# Nanobody variants against a histidine phosphatase family protein

Target, a histidine phosphatase family protein from Betaproteobacteria: MNKTDPIMVTMLRHGAVDGRAHIFRGTLDEPLSEQGMQQMWQSVARCSTASFDTVATSPLKRCREFASVFAAQQCLPLQVLPSFGELAFGDWEGLTPDEASTRHPVEYRAFSSSHGEHAPPNGETLAQFRKRVARGWHQWLVQEAGINRLLITHAGVMRALLIELFGYTPAQAFQIALPEAACLRISLLQGLPPFLLSIN

Starting binder, a 117-residue nanobody (VHH): EVQLVESGGGLVQPGGSLTLSCAASGFTFSEYIMAWYRQAPGKKRELVAFIKTTGTRFYMDSVKGRFTISRDNAKNSVYLQMNSLRAEDTAVYYCAAINDDRGLISWGQGTLVTVSS

The two are predicted to dock like this:
Amino acid sequence: MNKTDPIMVTMLRHGAVDGRAHIFRGTLDEPLSEQGMQQMWQSVARCSTASFDTVATSPLKRCREFASVFAAQQCLPLQVLPSFGELAFGDWEGLTPDEASTRHPVEYRAFSSSHGEHAPPNGETLAQFRKRVARGWHQWLVQEAGINRLLITHAGVMRALLIELFGYTPAQAFQIALPEAACLRISLLQGLPPFLLSIN
Amino acid sequence: EVQLVESGGGLVQPGGSLTLSCAASGFTFSEYIMAWYRQAPGKKRELVAFIKTTGTRFYMDSVKGRFTISRDNAKNSVYLQMNSLRAEDTAVYYCAAINDDRGLISWGQGTLVTVSS
Repeated sequence: MNKTDPIMVTMLRHGAVDGRAHIFRGTLDEPLSEQGMQQMWQSVARCSTASFDTVATSPLKRCREFASVFAAQQCLPLQVLPSFGELAFGDWEGLTPDEASTRHPVEYRAFSSSHGEHAPPNGETLAQFRKRVARGWHQWLVQEAGINRLLITHAGVMRALLIELFGYTPAQAFQIALPEAACLRISLLQGLPPFLLSIN
Repeated sequence: EVQLVESGGGLVQPGGSLTLSCAASGFTFSEYIMAWYRQAPGKKRELVAFIKTTGTRFYMDSVKGRFTISRDNAKNSVYLQMNSLRAEDTAVYYCAAINDDRGLISWGQGTLVTVSS
């Protein structure tokens, strides 16, 4: 990276999905709903007025479906980056929190009290998740992909990046609401701490 | 070789109708999202509508209720029925084939639609 301009990253959480509400979704590959697609188009228009240079996306349909159609519209290169997939919730995928707590009460209590440091059964720990997200982030930032970048991803990935880039604790990261189609914008200049420009 | 060929554009009065067609070859048509985009003079390209491999359709708000996208996998073709046309619909219309894993694989050459009295 030999530029004097900051890299501007816009992160967009996927919109509403076709599927059961309020579950641990993780790696379940349910498609984006019509409402979810509309939410994301409206959000990206509000969130940034600058032209993007590239689009990166989680491999999951709820992100990839928007990203591919948006990148085509903008005539932008598209990267599918497995590192930005949501936290794997293992045996809890498809369950509400109440159902998970009823089925696995000890594991659920351990997960909840540690903000994910204890993994769901057959899932990822927060540490494993943060490590893959951070690795993918650094690999992506060093690419020659321009300075105005869009990432389509999940609330978990966005929180992981707040922890890794801004030093938030897991508890603090979970205090930030990231509703469907939420948008974060950050500025990255080599040699300086990252700067959080907006949460929308 | 991947090819997308749009047709059906032309000059039409406000309130009129046109049907756009896009004939595809060189790829497995049924496995791709098919989309229509448009670009008006001096404007950025914008999505109009797309149809998923499952047949699920999506329309931008500016055309919902007036335009209908459809596909015929047996003929490797996608269509855009445009009704109640307005001056702001004037644009070059492009057919696109999109793999949601790899992104855009091809554009057509475009077909011009002019809505003018």

Residues are numbered sequentially along each chain, not by an antibody scheme. The site is mostly helical, with target E34, M37, Q38 and W41 in one stretch and R64, E65, S68, V69, A72 and Q73 in another. The binder meets it with CDR2, CDR3 and framework residues.

All structures and binding effects described here are computational predictions, not laboratory measurements. Each candidate is made from the incumbent, the best design so far, and compared with it.

## K52Y

After K52Y, the binder is predicted to hold the target far more loosely than the starting design does. Binder K52, in CDR2, forms a salt bridge with target E65, whereas the tyrosine variant cannot be placed on the target reliably. Loss of the charge pair is a plausible cause, and K52 stays.

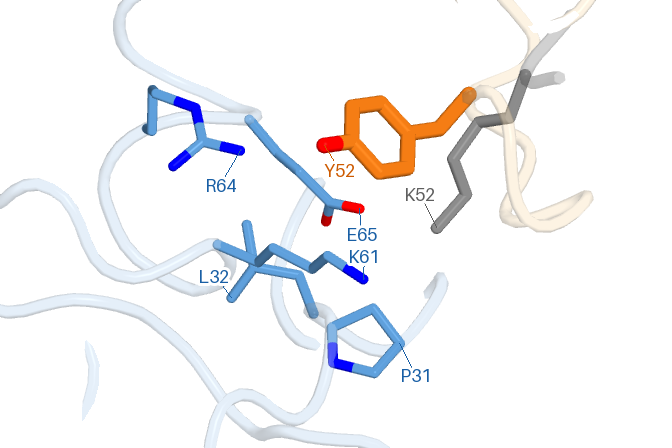
Binder K52Y, with the old side chain in gray, the new one in orange and target P31, L32, K61, R64 and E65 in blue. These views use one predicted model apiece and draw its polar contacts as dashes; the discussion ignores those that don't recur across predictions.

## D100E

The binding prediction for D100E is essentially unchanged relative to the incumbent. At this CDR3 position, both acids lie against target R64, form a salt bridge with it and sit near the like charge of target E65. Glutamate gives up a backbone hydrogen bond to R64, apparently at little cost. The incumbent keeps D100.

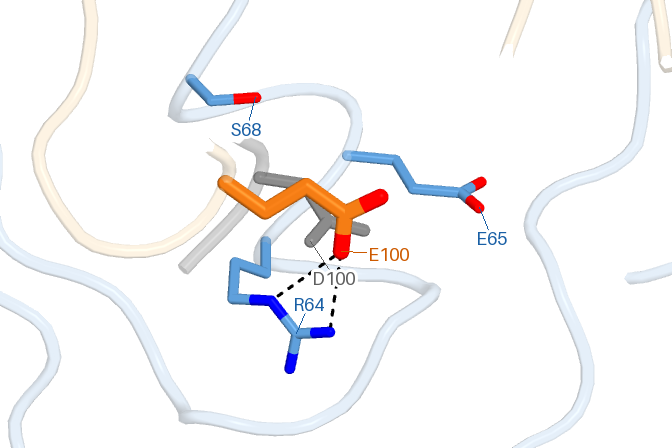
Binder D100E beside target R64, E65 and S68.

## I98D

In short, I98D likely means much worse binding. Binder I98, in CDR3, rests on target S68, V69 and A72, and no dependable complex emerges with aspartate. This largely nonpolar patch probably cannot repay the cost of stripping water from a carboxylate. The mutation is dropped.

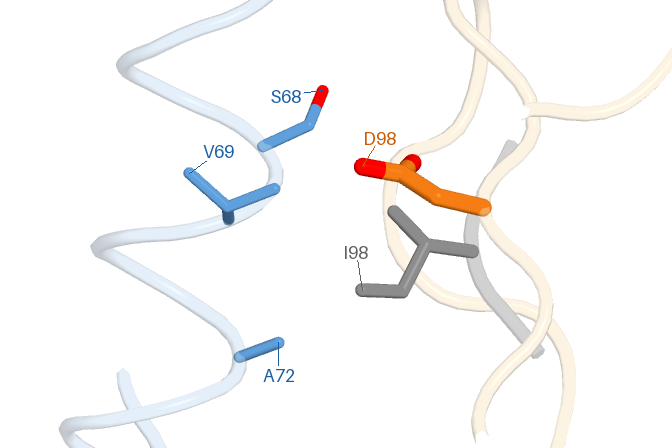
Binder I98D with target S68, V69 and A72.

## D101E

For binding to the target, D101E is predicted to be beneficial. Binder D101, in CDR3, only grazes target R64 and V80, while E101 settles against R64. The extra methylene may supply the reach that aspartate lacks, although no new salt bridge appears. This candidate becomes the incumbent.

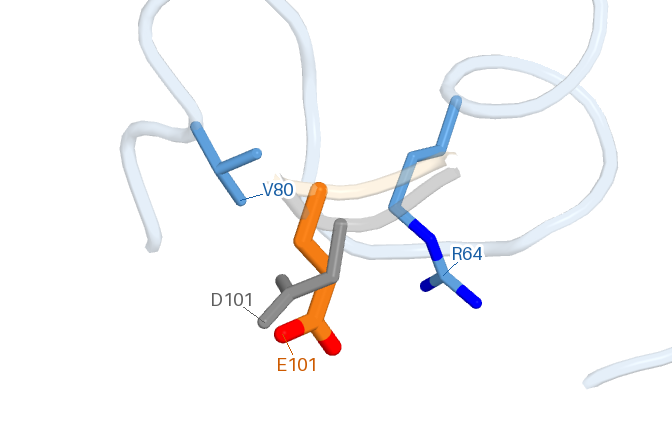
Binder D101E near target R64 and V80.

## D100Y

With D100Y, the modelled grip on the target is far looser than the incumbent's. Binder Y100 lies against target R64 and E65 and hydrogen bonds with both, but the salt bridge to R64 is gone. Binder E101 also leaves R64, and binder I98 leaves target A72.

Elsewhere, binder Y37 gains packing against target A72, and binder R45 and K52 gain hydrogen bonds to the backbones of target A72 and L32, respectively. These additions seem unable to replace the charge pair and the lost packing. D100 is retained.

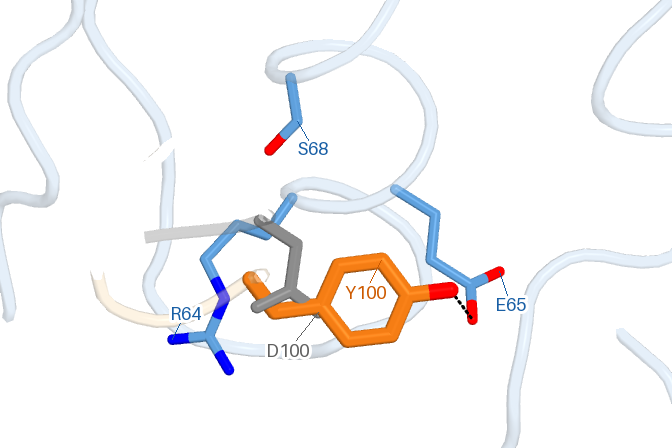
Binder D100Y alongside target R64, E65 and S68.

## L104K

Computed binding for L104K is weakened relative to the incumbent. Binder L104, in CDR3, covers target A72, but lysine finds no lasting partner, and binder I98 slips off target S68 and A72. Binder Y37, R45 and K52 make the same gains as with D100Y. Reduced nonpolar packing by CDR3 may outweigh those gains, and L104 stays.

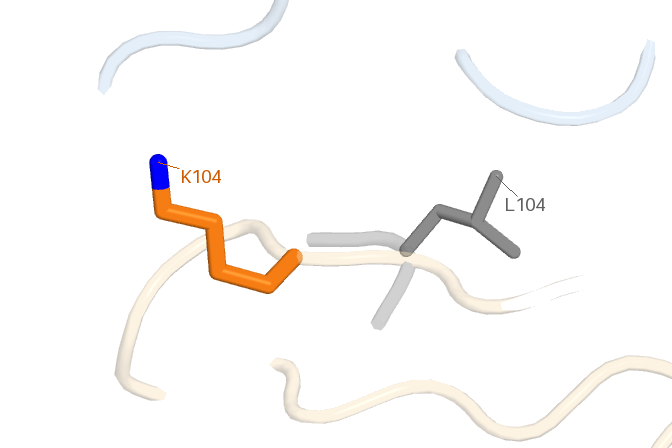
Binder L104K, with the old binder superimposed on the new pose and no target residue close enough to draw.

## L104I

The likely result of L104I is much worse binding. Isoleucine preserves leucine's size and hydrophobicity but loses its contact with target A72, perhaps because it branches closer to the backbone. The contacts do not explain why the penalty exceeds that of lysine. The incumbent stands.

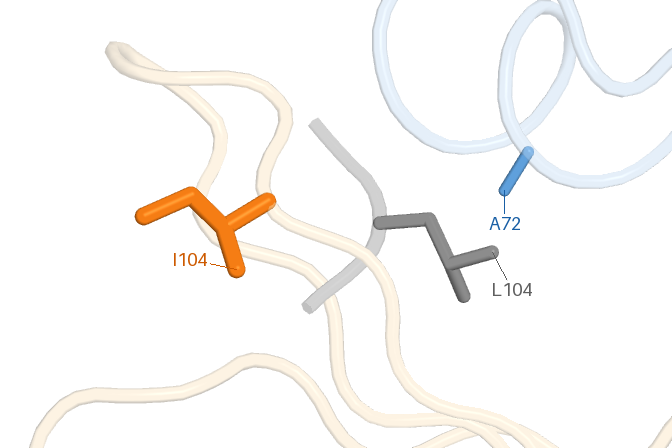
Binder L104I with target A72.

## K52F

K52F is strongly detrimental to predicted binding. Phenylalanine cannot reproduce the salt bridge from binder K52 to target E65, and the candidate has no well-defined binding geometry. As with tyrosine, a neutral ring appears to be a poor replacement for a flexible cation. K52 is kept.

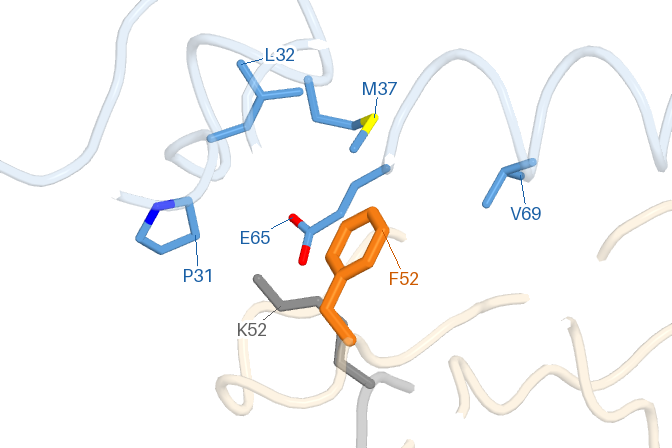
Binder K52F among target P31, L32, M37, E65 and V69.

## I98W

After I98W, the binder is expected to hold on far more loosely than the incumbent. Isoleucine fits against target S68, V69 and A72, whereas tryptophan leaves the binder's placement uncertain. Together with I98D, this suggests that the patch needs a side chain that is compact as well as nonpolar. I98 remains.

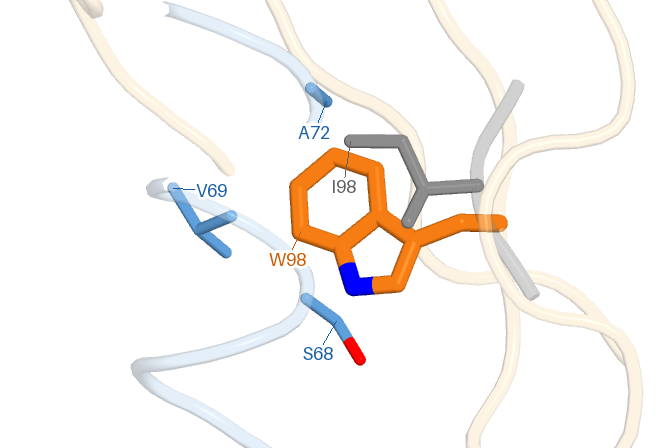
Binder I98W beside target S68, V69 and A72.

## D100N

The prediction for D100N is greatly weakened binding relative to the incumbent. Asparagine has nearly the shape of aspartate and still lies against target R64, but forms no salt bridge. Binder E101 loses target R64 and binder I98 loses target A72, while binder K52 gains a hydrogen bond to the target L32 backbone. So close a substitution points to charge as the important property. The candidate is set aside.

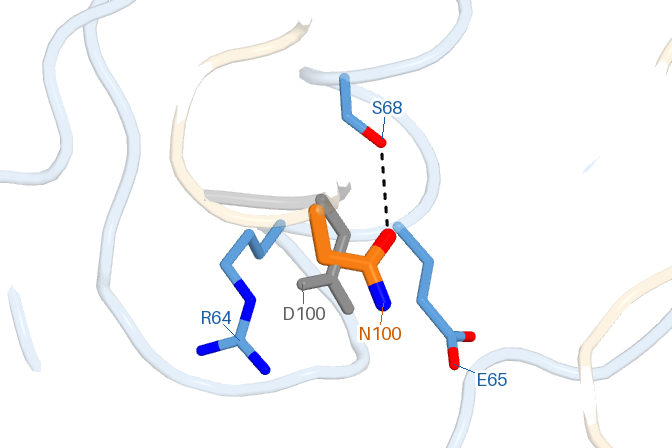
Binder D100N with target R64, E65 and S68.

## D100G

In brief, D100G likely binds much worse. Glycine removes the salt bridge and only brushes target R64, S68, L78 and V80, and binder E101 again loses R64. All three neutral replacements share that second loss, so an acid at binder position 100 may also help position the arginine against E101. D100 stays.

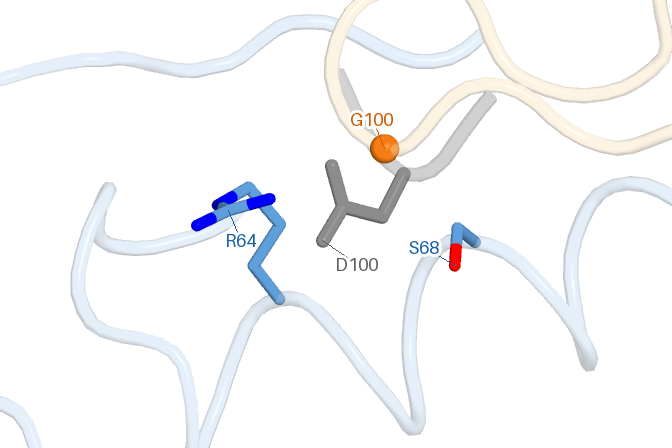
Binder D100G near target R64 and S68.

## R57P

For modelled binding, R57P is beneficial. Neither arginine nor proline at this CDR2 position keeps in contact with the target, although binder Y37 gains packing against target A72. Proline may restrict the backbone to a favorable shape, but the contacts do not establish a cause. R57P joins D101E in the incumbent.

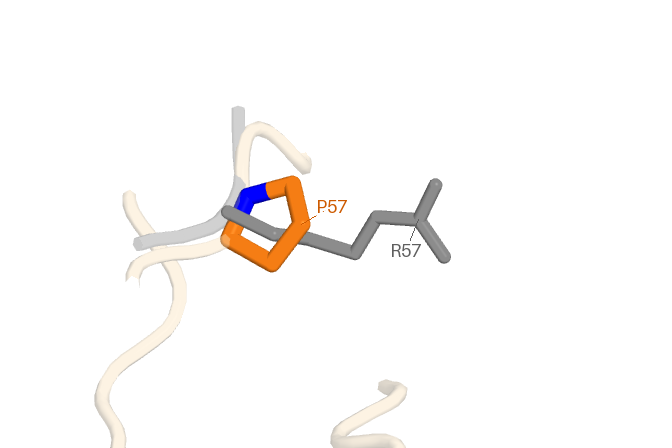
Binder R57P, with no target residue near enough to draw.

## F50I

With F50I, the predicted hold on the target is looser than the incumbent's. Binder F50, in CDR2, spans target M37 and V69, while isoleucine reaches only V69. Binder Y37 also loses target A72. The broad ring seems better able to bridge the two helical stretches, and F50 is retained.

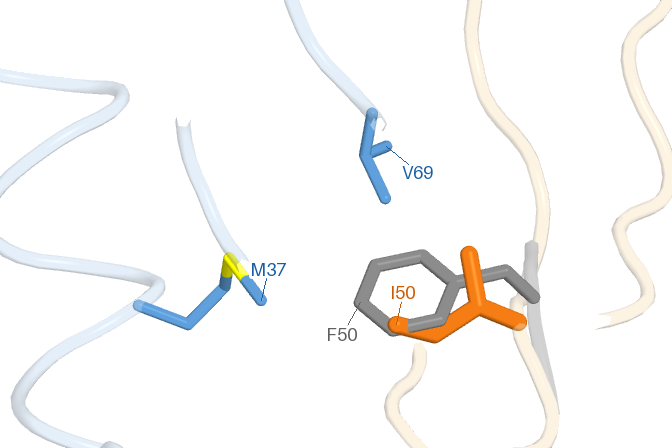
Binder F50I with target M37 and V69.

## N99Y

For N99Y, computed binding is weakened relative to the incumbent. Binder N99, in CDR3, makes only glancing contact with target S68, and tyrosine makes no persistent contact at all. This small difference does not readily explain the result. The mutation is not carried forward.

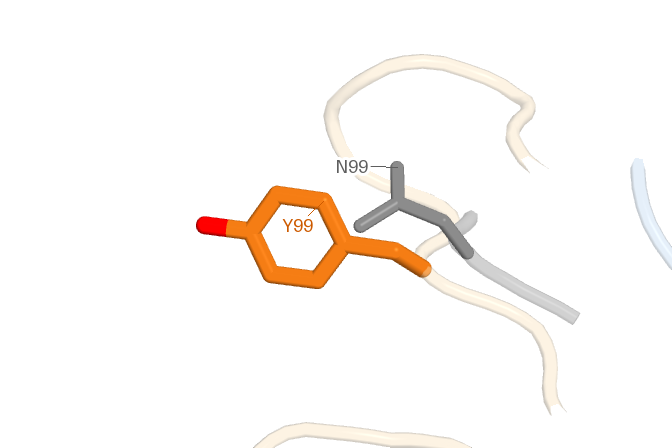
Binder N99Y, with no target residue within drawing distance.

## I105T

The likely effect of I105T is better binding. Binder I105, in CDR3, has no stable contact with the target, whereas T105 sits against target A72. Meanwhile, binder I98 releases target S68 and A72, and binder L104 releases A72. The smaller, more polar residue may let the loop sit differently on the helix, with a benefit despite the lost contacts. The incumbent now carries R57P/D101E/I105T.

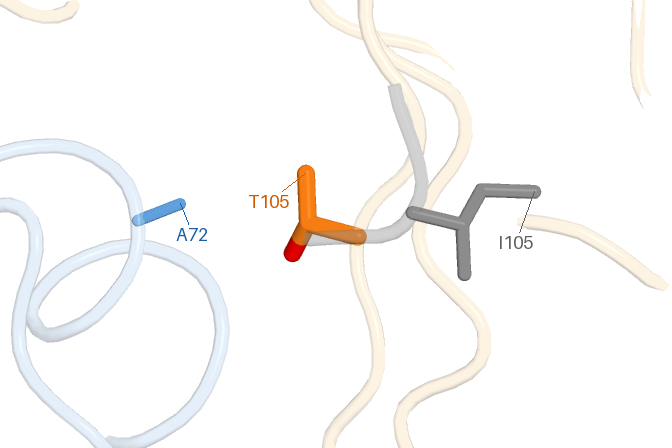
Binder I105T beside target A72.

## T54D

For predicted binding, T54D is about neutral. Neither threonine nor aspartate at this CDR2 position engages the target consistently, which may be why the added charge is tolerated. The incumbent keeps T54.

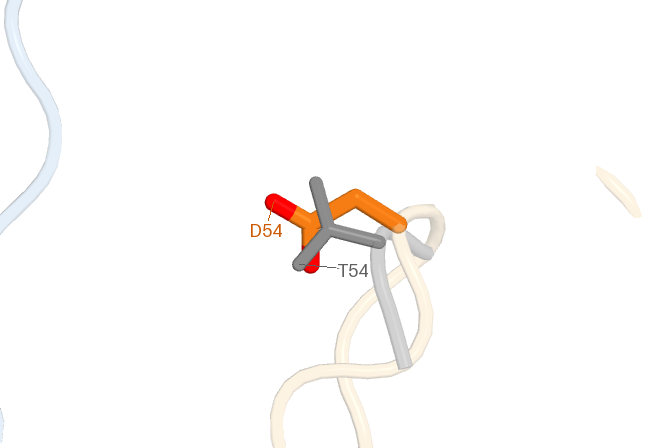
Binder T54D, with no target residue close enough to show.

## K52Y on the current incumbent

After K52Y in this background, the binder is predicted to hold on far more loosely than the incumbent. By this stage, binder K52 hydrogen bonds to the target L32 backbone and lies against target E65, in addition to forming the salt bridge. Tyrosine keeps only the packing against E65, suggesting that the polar interactions are what matter. K52 stays.

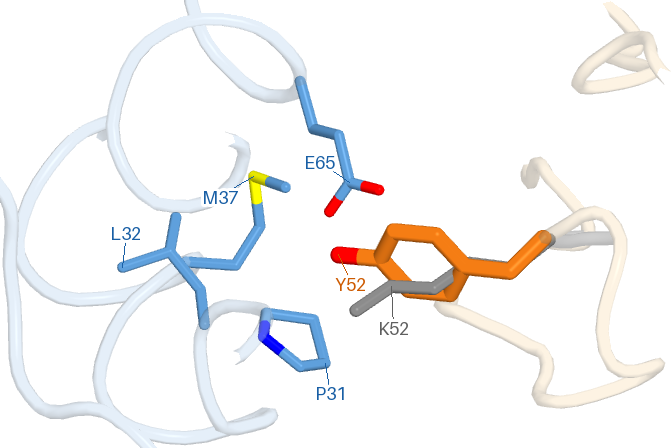
Binder K52Y with target P31, L32, M37 and E65.

## K52V

Modelled binding for K52V is weakened relative to the incumbent. Valine scarcely reaches target E65 and supplies neither the salt bridge nor the hydrogen bond to target L32. The penalty is smaller than with the aromatic replacements, so their bulk may add to the cost of losing the charge. The incumbent is unchanged.

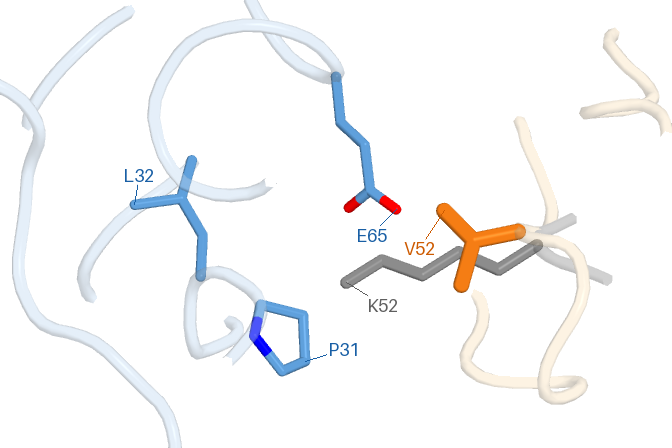
Binder K52V near target P31, L32 and E65.

## The resulting design and the target's preferences

The best design overall is R57P/D101E/I105T, which has a confidently modelled interface and is predicted to bind far better than the starting binder.

Final sequence: EVQLVESGGGLVQPGGSLTLSCAASGFTFSEYIMAWYRQAPGKKRELVAFIKTTGTPFYMDSVKGRFTISRDNAKNSVYLQMNSLRAEDTAVYYCAAINDERGLTSWGQGTLVTVSS

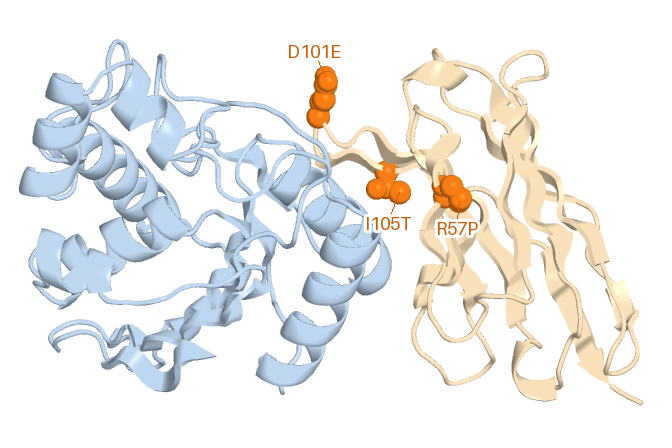
The whole final complex, with the target in pale blue, the binder in pale orange and the side chains changed by R57P/D101E/I105T as orange spheres.

The predictions favor a binder that complements the adjacent charges of target R64 and E65. This means aspartate or glutamate at binder position 100 and lysine at 52, with glutamate preferred to aspartate at 101.

On the nonpolar surface, they favor phenylalanine at binder position 50 across target M37 and V69, and a compact hydrophobe such as isoleucine at 98 against V69. Near target A72, threonine is preferred to isoleucine at binder position 105, and leucine does best at 104, although that comparison precedes I105T. Proline is favored at 57 without direct contact.

The rest of the modelled interface is not probed by mutation. Binder L47 and M60 cover target W41, binder F58 lies over target E34, M37 and Q38, and binder K64 pairs with target E34. Binder Y37 and W107 meet target A72, while binder Y37 and L47 hydrogen bond with target V69 and Q73, respectively.

The predictions argue against neutral residues at binder positions 52 and 100, an acid or a bulky ring at 98, a smaller side chain at 50, tyrosine at 99, and lysine or isoleucine at 104.